The starting design is an 85-residue helical minibinder set against a glycolipid transfer protein domain-containing protein from Agaricomycetes.

Target: MMNLLRATMESATGGYVTRRLHVPQEVWSQGGAKLNNTSEKVRVVAILCSALEDLALQSSEYFGAGNVSSGLAMGIGSITRKEADAWQGKLEEFSAVCDGVVASFGKKLSVGEGFVVKKSTWSDRMTRSFDKLTNNGKTLDSPAAYVQGLRKLFLHVQLLDEHTKAVKAHPVAPAYAAFPIDMRASIEAKLKRCSEFFATVILTFVIRDLAQLLDKYVKRCEKWLEE

Starting design: SKMELILQFHRAAMKVLQHLDGGVSKEEIKKAVKKLAKEANISLKKVKRVLLKFARNAVEHFGSGDDDAIMDAAEKILDEVIAEN

Modelled complex:
Amino acid sequence: MMNLLRATMESATGGYVTRRLHVPQEVWSQGGAKLNNTSEKVRVVAILCSALEDLALQSSEYFGAGNVSSGLAMGIGSITRKEADAWQGKLEEFSAVCDGVVASFGKKLSVGEGFVVKKSTWSDRMTRSFDKLTNNGKTLDSPAAYVQGLRKLFLHVQLLDEHTKAVKAHPVAPAYAAFPIDMRASIEAKLKRCSEFFATVILTFVIRDLAQLLDKYVKRCEKWLEE
Amino acid sequence: SKMELILQFHRAAMKVLQHLDGGVSKEEIKKAVKKLAKEANISLKKVKRVLLKFARNAVEHFGSGDDDAIMDAAEKILDEVIAEN
């Protein structure tokens, strides 16, 4: 879903996001559409982009350049146990960021009801870290900033998809072949939980916003057809 | 086939969504409307109304992930418009 949505934002002709719905690029930039809580959404997107950029740097450090799932990212058998433990820790840190987004923004954005948050892992220290991440961004409260943030976010999320493909592959991708079986299972579970967060929390409000934008767009189409 | 006709109406509805950004010409949509009016044996006005109802149906059910429910609702929409006197 996220890759298809990003494609509609970047393609002049838009694209299908499901088998049954075409989304034109113009939908994202049409004037007069008012979305609820745009500043909060821009802030959430910025937090997640920053966290994914950090995760991408660590992925490049431990797995090398290139796509992890293609077998081009990694030298054969080069990752150490210490590096594998560190990577697992980085995924846990990203998972904590996702939990913090639900804890801090879930009620305001009416999302995260079905996502199980480990509130025992959320602390005042994490709240202060969120404030630093967002306060360094001078983000304009605008629909354009929101859409540009989503384009960036959906590009960065591809890192998680690549690791998911790599750890779930049969045979497992070379990048994960040296990992103990229990550690691969733990990493797969963490990646699945991150995927659930994007599918149930982030996409929930993006889909709501797109439905509002499409409804206004259809009304414009109706006026055109009646001419 | 009835399903093929429903799919043709739906594709035309998606072309209407593409028009305002220049993705589909007005002439192409007019041609599709005329073809559907002939195949369904209904007025051009009724075709335009079906296309808008199909577009709204697709938007309304977007995010449910149930493409079969979308097409079931589309069939009911087409049958209702055809049956109007």

The binder's first and third helices lie against a helical stretch of the target, Ile207 to Leu225, and the strands and loop from Tyr16 to His22. Its second helix touches target Trp224, and its fourth, target Arg20. All structures and binding outcomes here are predictions, with no measurements behind them. Each trial mutates the template, the best binder so far.

## Trial 1

Q: How does Gln18Glu fare against the template?

A: About equally, by prediction, so the template stays. Both side chains rest against target His22 from the first helix, and the added charge finds no salt bridge.

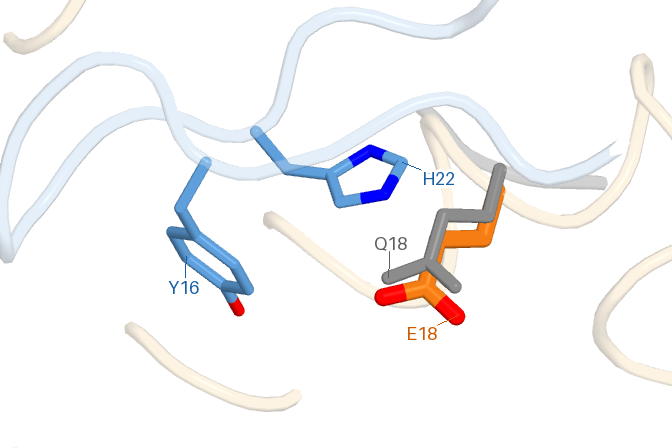
Gln18Glu near target Tyr16 and His22, with the old side chain gray, the new one orange and target residues blue. Throughout, dashed lines are the polar contacts of just the one model drawn; the text counts only contacts that most of the models share.

## Trial 2

Q: Does Met14Thr make the binder bind better?

A: No, predicted binding is worse, and the mutation is dropped. Methionine spans target Tyr16, Leu21 and His22, while threonine, probably too short, reaches only His22. Binder His10 also loses its hydrogen bond to the backbone of target Arg20.

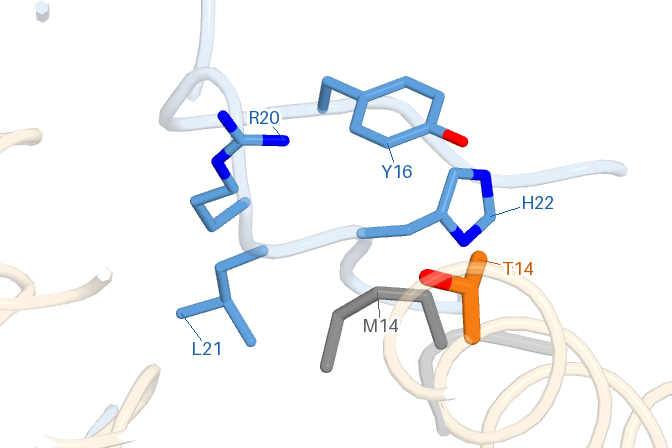
Met14Thr with target Tyr16, Arg20, Leu21 and His22.

## Trial 3

Q: Does the Leu52Tyr variant bind more tightly?

A: No, modelled binding is weaker, so leucine stays. From the third helix, leucine touches target Glu222 and Leu225. Tyrosine trades Leu225 for Val218, and binder Arg56 moves its salt bridge from target Glu222 to Asp215, nearing the like-charged Lys219. The ring seems to fit poorly.

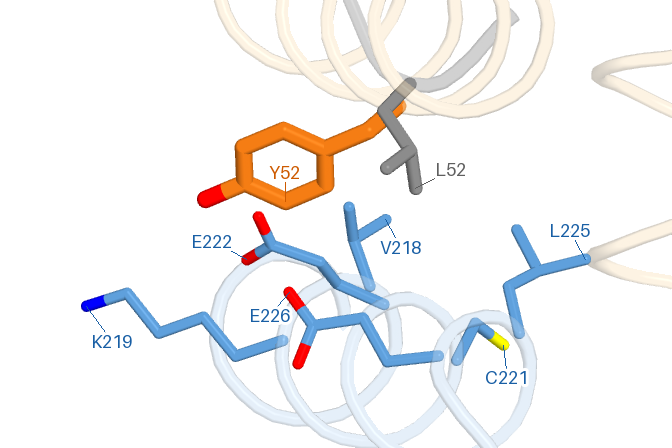
Leu52Tyr with target Val218, Lys219, Glu222 and Leu225.

## Trial 4

Q: Does Asp67Tyr improve, impair or maintain binding?

A: It is predicted to maintain it, and the template stands. This fourth-helix position swaps contact with target Arg20 for Thr18, apparently an even exchange.

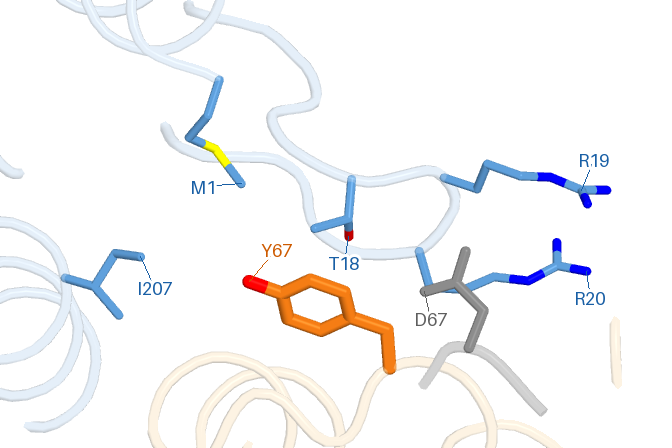
Asp67Tyr with target Thr18, Arg19 and Arg20.

## Trial 5

Q: Would Leu17Met/Ile70Val bind better or worse?

A: Better, by prediction, and it becomes the template. Binder Met17 keeps leucine's backbone hydrogen bond and packing with target Tyr217 and also reaches Val218. Binder Val70 touches target Arg20, as isoleucine does. The added hydrophobic contact may help, but neither mutation is tested alone.

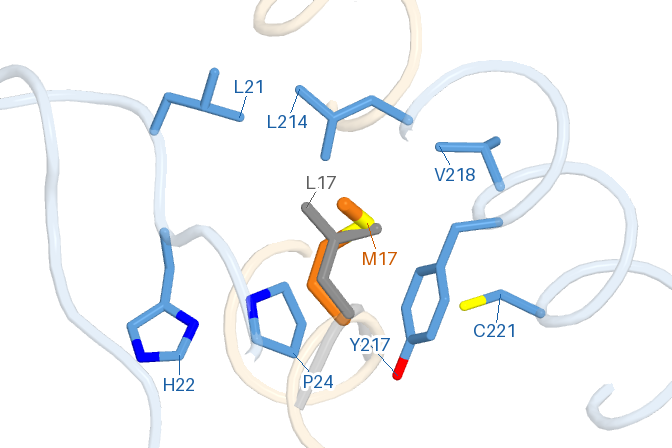
Leu17Met with target Leu214, Tyr217, Val218 and Cys221.

## Trial 6

Q: Does Val59Ile compromise binding?

A: No, it strengthens predicted binding and joins the template. Valine, in the third helix, touches only target Leu214; isoleucine also reaches Ala211, its extra carbon plausibly filling a hydrophobic gap. Elsewhere, binder Ala58 meets target Leu21, and binder Asp67 gains a salt bridge to target Arg20.

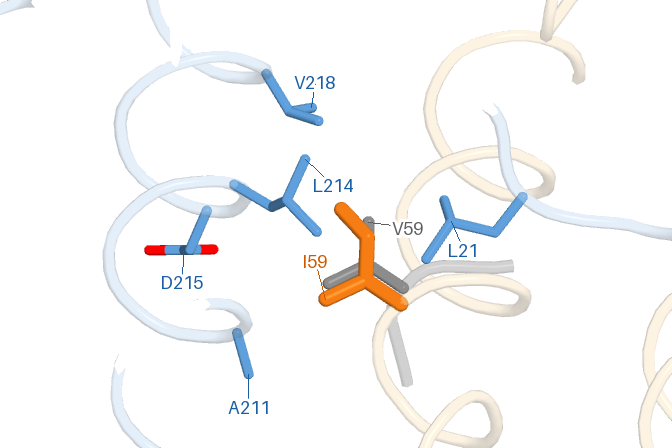
Val59Ile with target Ala211, Leu214 and Val218.

## Trial 7

Q: How does Leu52Ala compare with the template?

A: It is predicted to fare far worse and is discarded. Leucine now nestles against target Cys221, Glu222 and Leu225, whereas alanine retains only Glu222. Shortening the side chain probably leaves a hydrophobic patch uncovered.

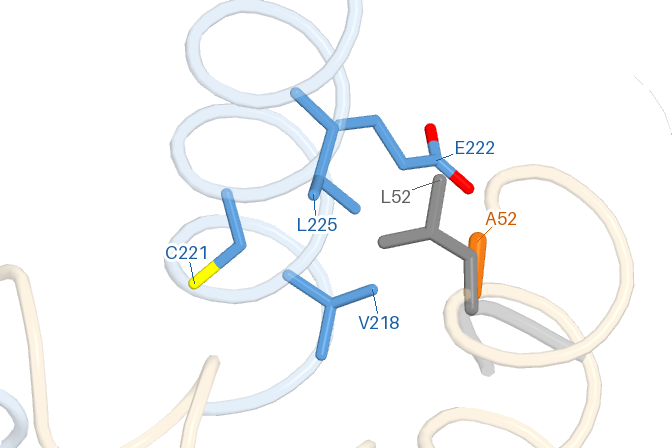
Leu52Ala with target Cys221, Glu222 and Leu225.

## Trial 8

Q: Does binding go up with Gln18Thr?

A: No, computed binding stays about the same, and so does the template. Threonine preserves the contact with target His22, which seems to ask little of side-chain length.

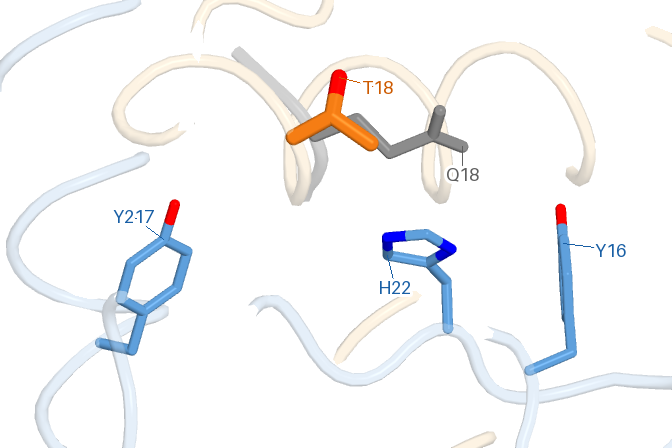
Gln18Thr with target Tyr16, His22 and Tyr217.

## Trial 9

Q: Is the target held more tightly with Leu52Lys?

A: No, predicted binding is far weaker, so leucine remains. Lysine forms a salt bridge with target Glu222 but gives up Cys221 and Leu225. A charge pair apparently cannot replace that hydrophobic packing.

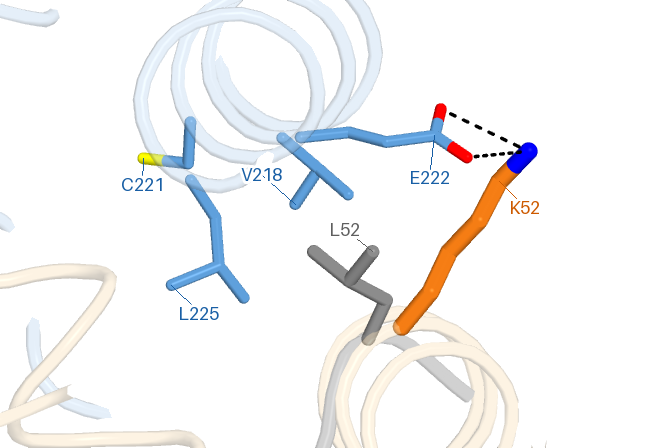
Leu52Lys with target Cys221, Glu222 and Leu225.

## Trial 10

Q: Is His19Leu/Phe62Glu likely to improve, impair or maintain binding?

A: It is predicted to impair it severely and is set aside. Binder Leu19 keeps histidine's contact with target Trp224. Binder Phe62, in the third helix, sits among target Met1, Val17, Leu21, Ile207 and Leu210; glutamate keeps only Ile207, adding contact and a backbone hydrogen bond with Ala211. A charge in this oily pocket is the likelier culprit, though the mutations are not separated.

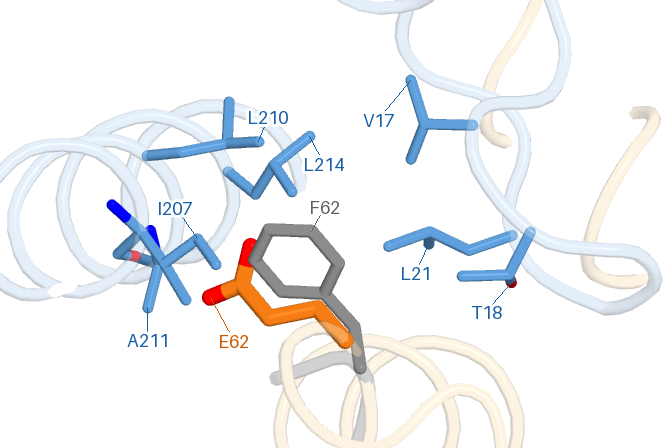
Phe62Glu with target Val17, Leu21, Ile207, Leu210 and Ala211.

## Trial 11

Q: Would Phe62Asn/Asp67His do better or worse than the template?

A: Worse, in the model, so neither mutation is kept. Binder Asn62 hydrogen-bonds to the backbone of target Ile207 but packs only against Leu21. Binder His67 touches target Thr18, Arg19 and Arg20, without aspartate's salt bridges to both arginines. Either loss could contribute.

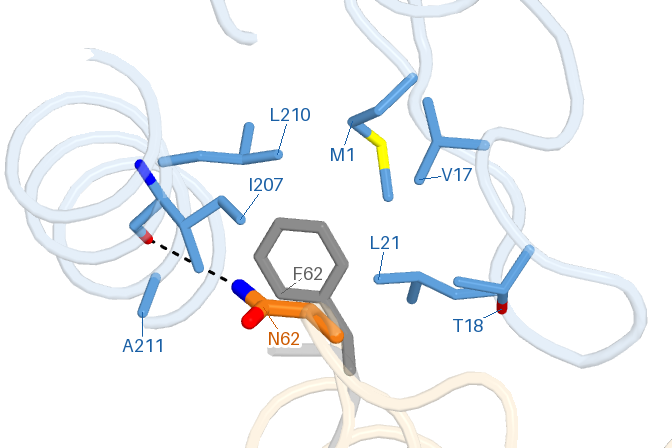
Phe62Asn with target Val17, Leu21, Ile207 and Leu210.

## Trial 12

Q: Does Met14Gln harm binding?

A: No, predicted binding is about unchanged, and the template stays. Glutamine leaves target Leu21 and His22, but lies against Tyr16 and hydrogen-bonds to it and to the backbones of Arg19 and Arg20. Unlike threonine, it seems long enough to find compensating partners.

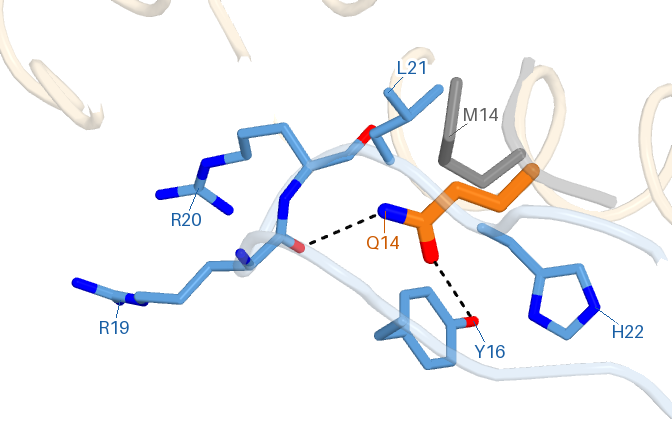
Met14Gln with target Tyr16, Arg19, Arg20, Leu21 and His22.

## Trial 13

Q: How does Leu52Lys/Asp67Glu fare?

A: Far worse, by prediction, and it is dropped. Binder Lys52 again abandons target Cys221 and Leu225, this time pairing with Glu226. Binder Glu67 touches target Arg19 but loses both salt bridges. Leu52Lys alone causes a large predicted drop, so the glutamate's share is unclear.

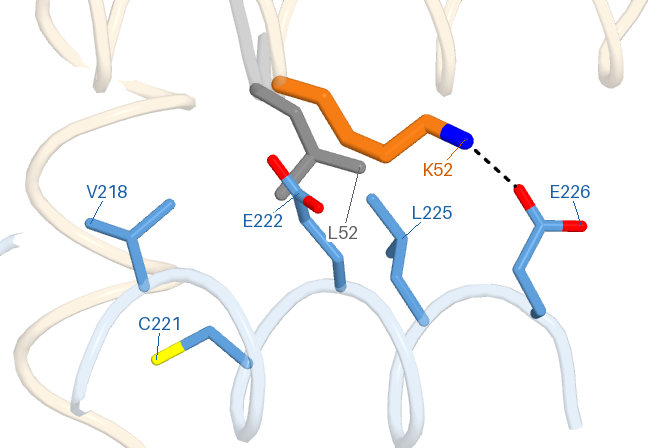
Leu52Lys with target Cys221, Glu222, Leu225 and Glu226.

## Trial 14

Q: Does Val16Tyr give better binding?

A: No, it is predicted to bind far worse, so valine stays. The first-helix tyrosine keeps valine's contacts with target Cys221 and Leu225, adds Trp224, and hydrogen-bonds to the backbones of Cys221 and Glu222. These gains do not explain the result. Crowding might, since binder Leu52 loses target Cys221 and binder Lys48 loses its hydrogen bond to target Leu225.

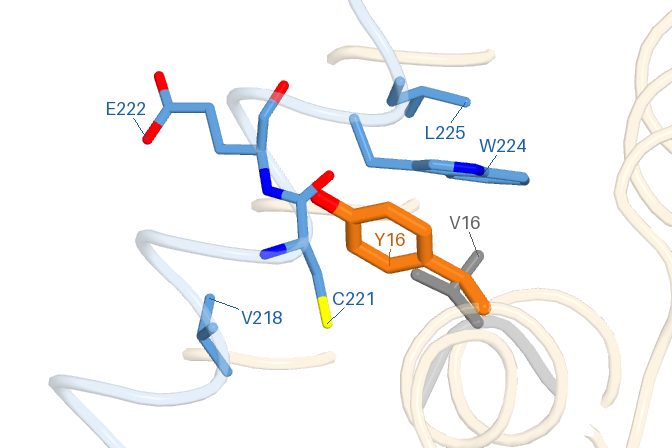
Val16Tyr with target Cys221, Glu222, Trp224 and Leu225.

## Trial 15

Q: Does Gln18Met/Asp21Glu bind more tightly?

A: No, modelled binding is essentially unchanged, and the template holds. Binder Met18 still touches target His22. Binder Glu21 keeps aspartate's contacts with target Pro24 and Gln25, escapes the like-charged Glu26, touches Thr13, and hydrogen-bonds to His22 and the Gly14 backbone. Such polar bonds may merely replace bonds to water.

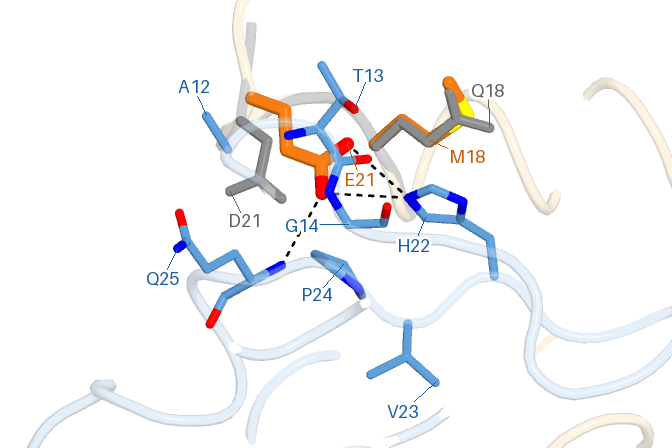
Gln18Met/Asp21Glu with target Thr13, Gly14, His22, Pro24 and Gln25.

## Trial 16

Q: Should Ala58Met improve, impair or maintain binding?

A: It is expected to impair it, and alanine stays. Methionine adds target Arg20 to alanine's contact with Leu21, but binder Val70 loses its own contact with that arginine. There may be too little room beside the third helix here.

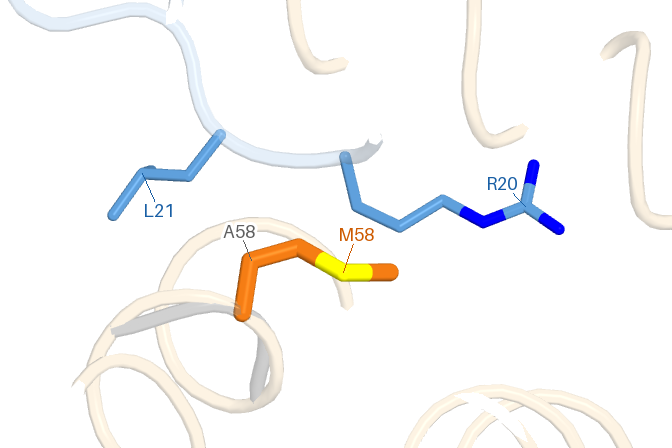
Ala58Met with target Arg20 and Leu21.

## Trial 17

Q: Would Phe62Leu bind better or worse?

A: Better, by prediction, and it becomes the template. Leucine gives up target Met1 and Val17 but keeps Leu21, Ile207 and Leu210, while binder Ile59 gains target Leu21. A smaller side chain that is still hydrophobic may let the helix settle more snugly.

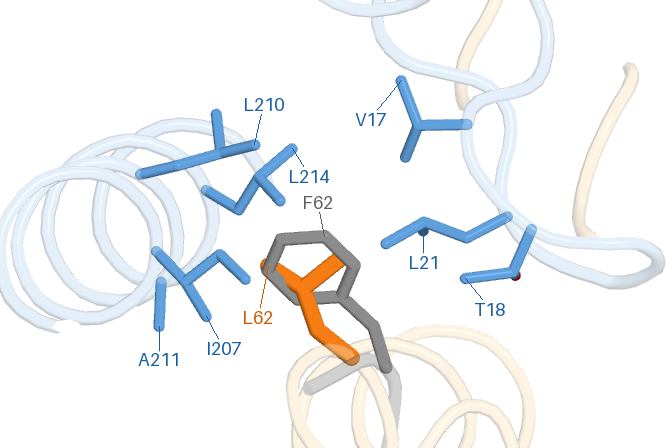
Phe62Leu with target Val17, Leu21, Ile207 and Leu210.

## What the target wants

The best design carries Leu17Met/Val59Ile/Phe62Leu/Ile70Val. It is predicted to bind far better than the start, with a confidently modelled interface.

Final design: SKMELILQFHRAAMKVMQHLDGGVSKEEIKKAVKKLAKEANISLKKVKRVLLKFARNAIEHLGSGDDDAVMDAAEKILDEVIAEN

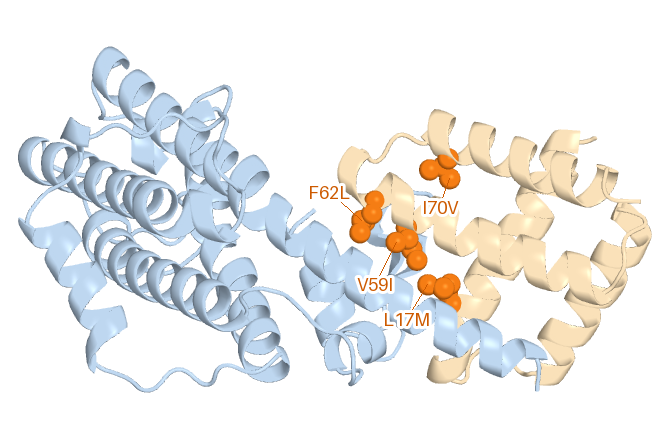
The final complex, with the target pale blue, the binder pale orange and side chains that differ from the start as orange spheres.

The predictions favor well-fitted aliphatic side chains on the binder's first and third helices. Leu52 and a compact Val16 cover target Cys221 and Leu225. Binder Ile59 and Leu62 fill the hydrophobic surface formed by target Leu21, Ile207, Leu210, Ala211 and Leu214. Binder Met17 covers target Tyr217 and Val218, though its predicted benefit is seen only together with Val70.

Binder position 14 seems to need length, from methionine or glutamine, while position 18 tolerates varied chemistry. Binder Arg56 pairs with target Glu222, and binder Asp67 with target Arg19 and Arg20, though neither pairing is shown to be essential.

The predictions argue against shrinking, charging or enlarging binder position 52, against bulk at 16 or 58, and, less cleanly, against polar residues at 62. On this target, they favor a close hydrophobic fit over added hydrogen bonds or salt bridges.